We started from a nanobody that lay against the ribosome maturation factor RimM, gripping mostly with its long CDR3 loop, with help from its framework.

The target: MTDSAAHSASTPAQAGTQVPDDLIQVGYIAGAYGLRGGVRVTPHSMDADALLSVKTWWIDKPSLHTVKVRNAKYHSGDVTATLADVDDREMAEALKGATVQVSRADFPELPEDEYYWTDLIGLDTVNLQGEALGKVTDMMHNGAQSILRITPESDPSAAPDAKAPERLVPFVDQYVKTVDLQARLITLDWGLDY

The starting nanobody: DVQLVESGGGLVQPGGSLRLSCVASGFNFADYRMGWVRQAPGKGLEWVSYINPGGGTLYADSVEGRFAISRDNAKNTLYLQMNRLKPEDTAVYYCAKEYFGGFLKIRPDAGIAGQGTQVTVSS

Co-folded model of the target and the binder:
Amino acid sequence: MTDSAAHSASTPAQAGTQVPDDLIQVGYIAGAYGLRGGVRVTPHSMDADALLSVKTWWIDKPSLHTVKVRNAKYHSGDVTATLADVDDREMAEALKGATVQVSRADFPELPEDEYYWTDLIGLDTVNLQGEALGKVTDMMHNGAQSILRITPESDPSAAPDAKAPERLVPFVDQYVKTVDLQARLITLDWGLDY
Amino acid sequence: DVQLVESGGGLVQPGGSLRLSCVASGFNFADYRMGWVRQAPGKGLEWVSYINPGGGTLYADSVEGRFAISRDNAKNTLYLQMNRLKPEDTAVYYCAKEYFGGFLKIRPDAGIAGQGTQVTVSS
């Protein structure tokens, strides 16, 4: 590291050390890009939208800190970016292997019918008759549509670590009637005998 | 856009074998858990298997010991070796990309399912 005064531990740690408790890793720095301090970032997200949209990244090398993004663009499956105070190739190479994290609060606002994966995991589900279907434990995509993986509540007579049967519910308008993030509840047009 | 293209299905007698393939594009294949789901006639979707980026696997009880999932990250391809096939394995098989952390937008789709690959186990 050649000359960053921003690495003074006594000043930033005391005066401005606020690490959000909502950081989500959205990629990692694969290496330098170009000669003027650009970085190549491998995204963890399919559309890399957080890397392109959020202007404050948290980088964990040498230690966790914020960096302002001057420019970011999609390039061949990766994102290339220029970062404040990263001005030459040696500085950029020093960041290789660093995680790139973004505060959940900085995620862009979504249209009414879109949701972040992280917001859907853990929600309760009910059907139109008010019967509980379980909690969303995971999501998958079959090339055409997203699918909720719903784990029913455990049978009280089963062992605590018993594998619960799961429901695979396509995340489509026909079945998904409401998603209420405040109530932490999804209402599905789905029968118990499906 | 994510594309998952399945192939390798067909008609086979009970006790036979098939090997399904799924070619992926539009995402960093090596970073994601991949899996197989299936839909038998008149039934809902059933999870079959997954494989983690590091190679760890898990199987549904109904197929464990008979099916083997694998991946070739250099070819962006997922495989399912199906042995000792039974009539109850008859289904359309879909490969599936699972989600791991990060920033991903999801919306309800218009209800169009992918193509999948048909496996029919019949005498």

All structures and binding effects here were computed, not measured, and may be mistaken. Numbering runs sequentially along each chain, with no antibody scheme.

The loop paired its backbone with the target's, while binder Y99, F103 and I106 rested on largely hydrophobic patches. Throughout, mutated residues are the binder's, and what they touch is the target's.

The first design was L104→V/G111→D. L104 had shared a backbone hydrogen bond with target W117, and G111 had grazed Q145 and V172. The modelled interface afterwards was plausibly more stable, making this the running best. Those contacts persisted and binder Y32 reached target S45, but neither mutation could be credited alone.

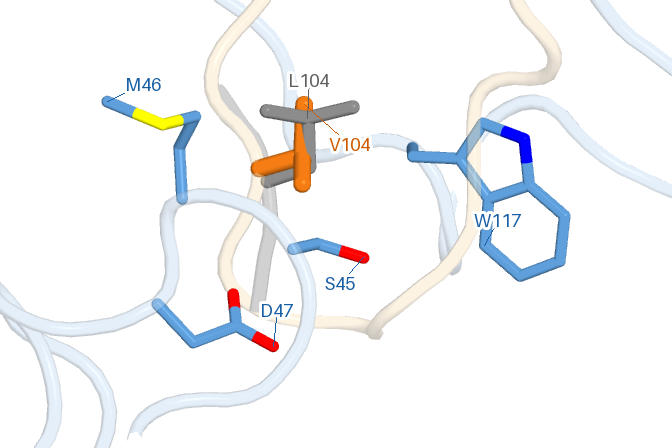
L104→V near target S45 and W117, with the old side chain gray, the new orange and target residues blue. The close-ups each come from a single predicted structure, whose polar contacts are dashed; the discussion ignores those that don't recur across predictions.

Next came P108→L, where the proline had rested against target F171 and V172. The way I see it, this was a large predicted gain for binding, and it was carried forward. Leucine added target V176 and a backbone hydrogen bond to D113, probably helped by its longer reach and freer backbone.

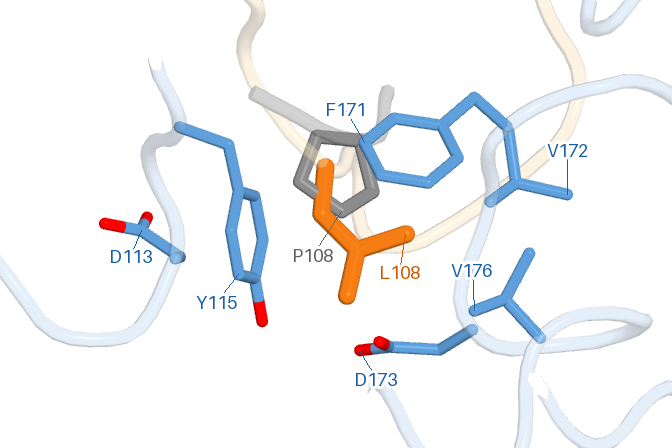
P108→L among target D113, F171, V172 and V176.

In E98→H/F103→V, the glutamate had brushed target M139, and the phenylalanine had nestled among D49, A50, S53, V54, F107, P108 and Y116. As a variant of the running best, this was a weaker predicted binder. H98 hydrogen-bonded to target D138, but V103 retained only F107 and Y116, suggesting an underfilled pocket.

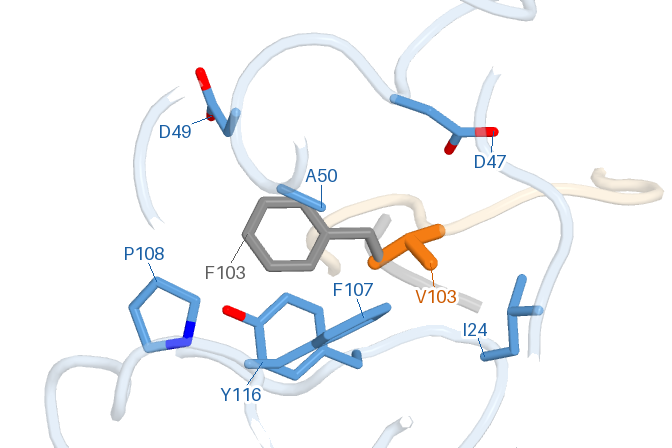
F103→V beside target A50, F107 and Y116.

F103→Y/L108→F changed that same pocket residue and the leucine lying on target F171, V172 and V176. Introduced into the running best, it produced a large loss in computed binding. F108 touched more of the target, while Y103 lost D49, S53, V54 and P108. The hydroxyl, the added bulk at 108, or both may have fitted poorly.

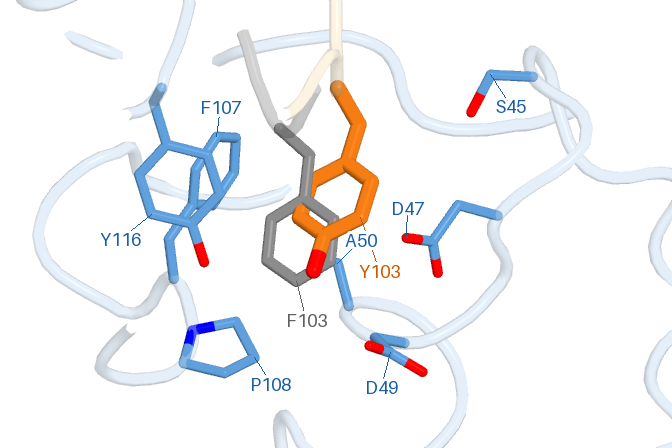
F103→Y near target S45, A50, F107 and Y116.

Y50→L/D111→I replaced a tyrosine with no lasting partner and an aspartate skimming target V172. Assessing the pair suggested poorer predicted binding. Both new side chains made only glancing contact and framework packing shifted, leaving no clear explanation.

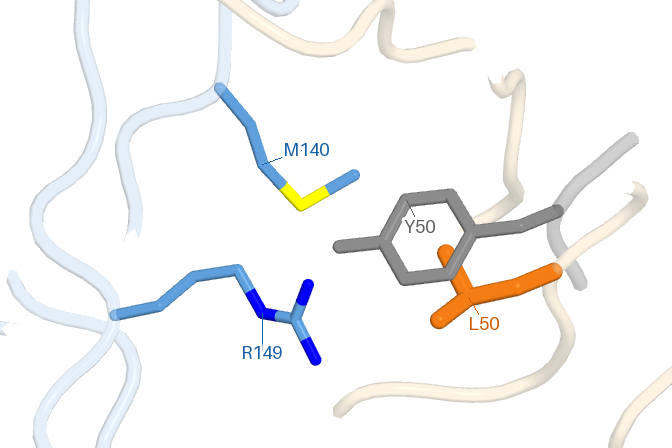
Y50→L facing target M140 and R149.

Y50→E/I106→R changed that tyrosine again, along with an isoleucine that lay against target W117, L120, M139 and F171 and bonded to Y115's backbone. The modelled interface was plausibly as stable as before, and the running best stayed. The pose shifted, with salt bridges from E50 to target R149 and from R106 to target D113, perhaps offsetting lost hydrophobic packing.

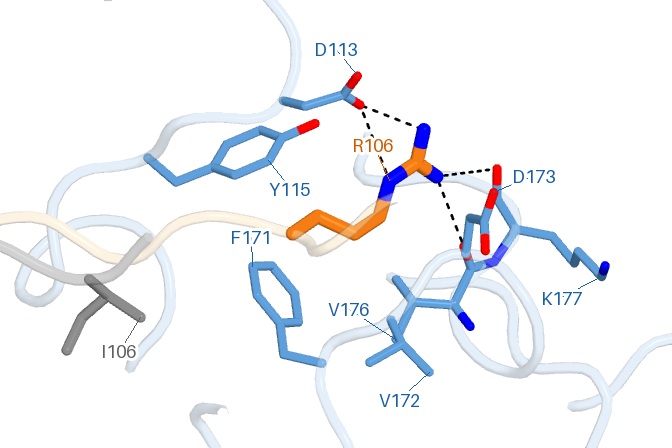
I106→R near target D113, F171 and V176, with the old binder laid onto the new pose.

I106→E changed the isoleucine in that hydrophobic patch by itself. I read it as a large predicted loss for binding. The binder could not be placed reliably, so I can only suspect the cost of burying a short, charged side chain.

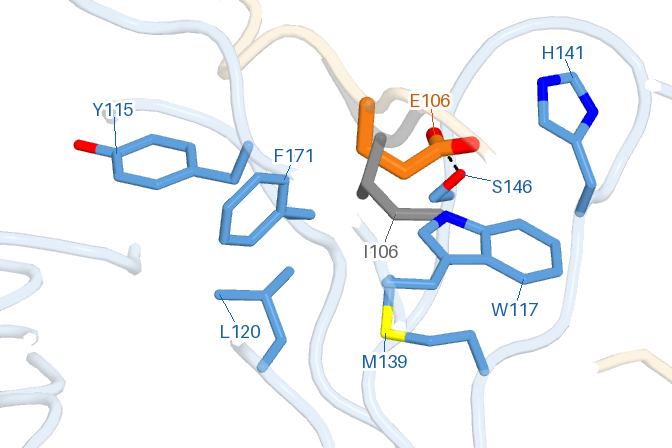
I106→E with target W117, L120, M139 and F171.

In L108→Y/I112→Q, the leucine had covered target F171, V172 and V176, and the isoleucine had leaned on Y175. This variant was expected to bind far more weakly. Y108 kept the leucine's partners, but Q112 left Y175, and hydrogen bonds to target D173 and Q145 disappeared. Either mutation might have unseated this end of the loop.

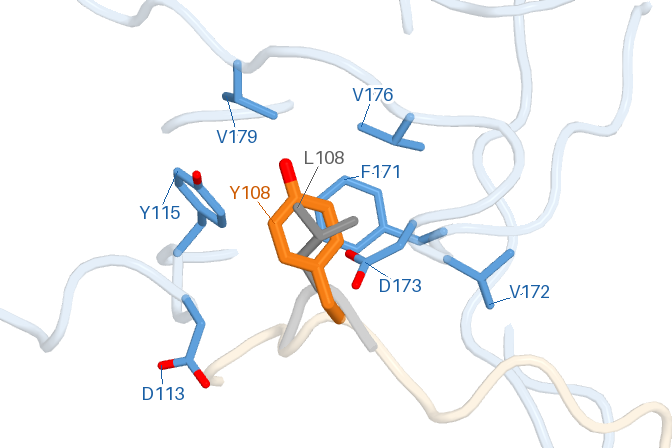
L108→Y among target Y115, F171 and V176.

L58→K/I106→L altered a leucine just within reach of target D161, plus the isoleucine in the W117 patch. In the running best, it produced a loss in predicted binding. K58 sat near target K163, a possible repulsion, and L106 lost L120 and F171.

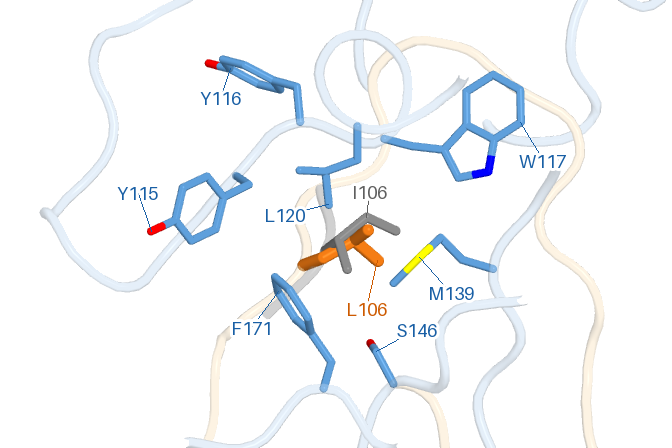
I106→L, from the paired design, near target L120 and F171.

I106→L was then tried alone in the same patch. The calculation suggested poorer binding. Target L120 and F171 were again lost, so the lysine was not needed for a setback. Leucine is about as large and oily as isoleucine, which points to shape.

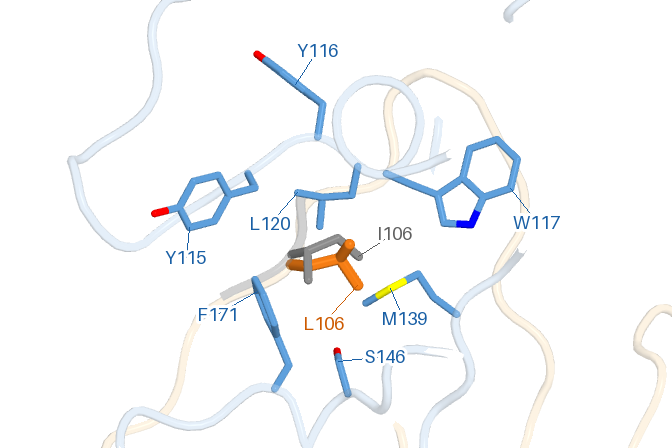
I106→L among target W117, L120, M139 and F171.

F103→V alone replaced the ring in the pocket around target A50, F107 and Y116. The computed interface was plausibly less stable. Valine reached just D47, A50 and F107, supporting the idea that it was too small.

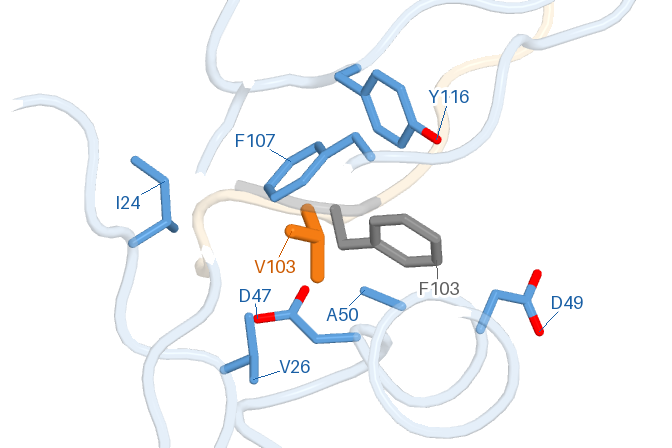
F103→V near target D47, A50, F107 and Y116.

I106→Y returned to the residue touching target L120 and F171. To my eye, the prediction was a large loss for binding. Tyrosine missed both, and binder Y99 came away from target M139 and M140, as though the ring had crowded its neighbor.

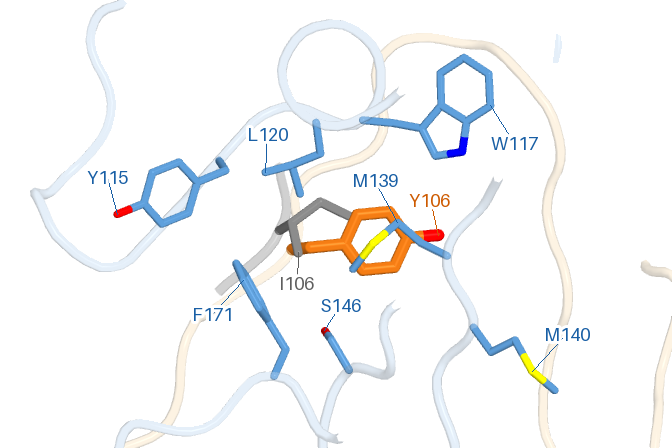
I106→Y beside target W117, M139 and S146.

Y50→A/D109→I replaced the unengaged tyrosine and an aspartate whose backbone paired with target F171 and D173. This variant was predicted to bind about equally well and was not kept. A50 found no steady partner, while I109 held the D173 bond and leaned on Q145 and V172, possibly making up for the lost F171 bond.

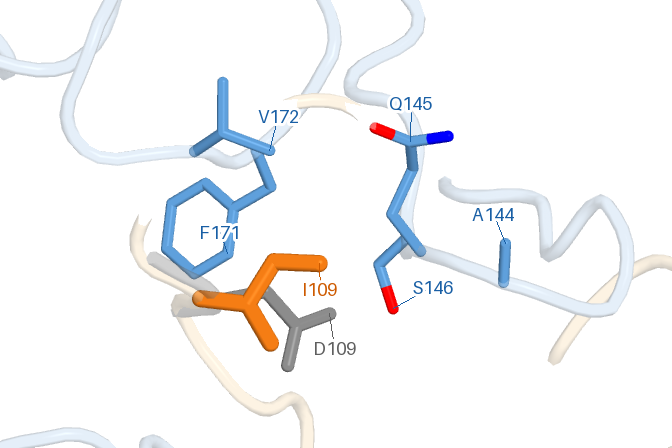
D109→I near target Q145, F171 and V172.

Y99→R exchanged a ring lying across target W117, M139, M140, H141 and S146. It produced no net change in computed binding, and the tyrosine stayed. Arginine preserved the hydrogen bonds and much of the packing, presumably because its long stem could stand in for the ring.

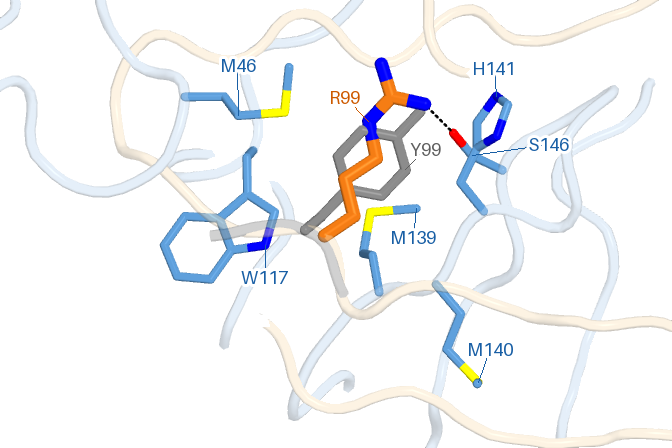
Y99→R along target M139, M140, H141 and S146.

In F100→R/G102→F, the phenylalanine had rested on target W117, and the glycine had only skirted F107, Y116, W117 and T118. Evaluating the pair suggested better predicted binding, and it became the running best. R100 met target M46, while F102 settled against I24, D47, R104 and F107, its backbone bonding to D47. Covering unused surface probably helped, though neither mutation was tried alone.

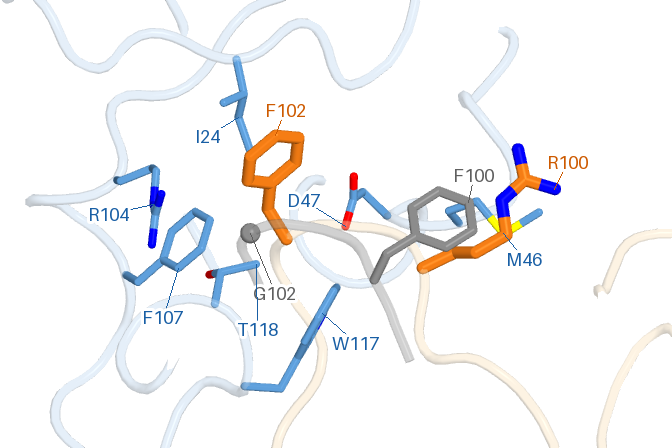
G102→F and F100→R near target I24, M46, D47, R104 and F107.

The best design overall thus carried F100→R/G102→F/L104→V/P108→L/G111→D. Its interface was confidently modelled, and it was predicted to bind far better than the start.

Its sequence: DVQLVESGGGLVQPGGSLRLSCVASGFNFADYRMGWVRQAPGKGLEWVSYINPGGGTLYADSVEGRFAISRDNAKNTLYLQMNRLKPEDTAVYYCAKEYRGFFVKIRLDADIAGQGTQVTVSS

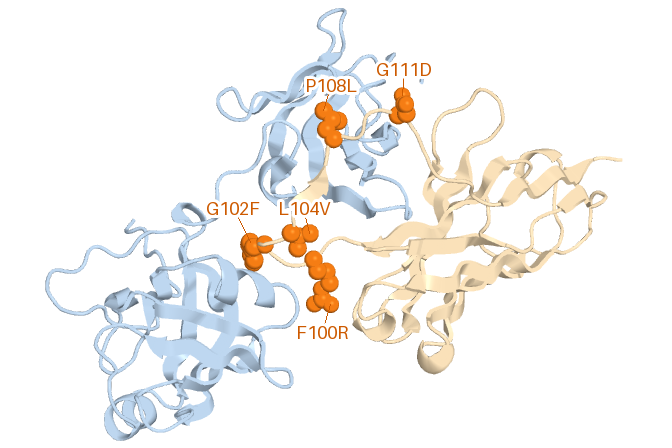
The whole final complex, with the target pale blue, the binder pale orange and the changed side chains as orange spheres.

So what did this target want? The predictions favored a loop whose backbone paired with target D113, Y115 and W117, anchored by closely fitting hydrophobic side chains. On the binder, that meant phenylalanine at 103, isoleucine at 106 and leucine at 108, with phenylalanine at 102 and arginine at 100 favored as a pair. Position 99 accepted tyrosine or arginine, and 109 seemed to work mainly through its backbone.

They disfavored valine at 103 and leucine, tyrosine or glutamate at 106, where arginine broke even only alongside Y50→E and in a shifted pose. Aromatics at 108, tyrosine at 103 and glutamine at 112 also looked risky, though each appeared only in a paired design. In these models, fit seemed to matter more than bulk.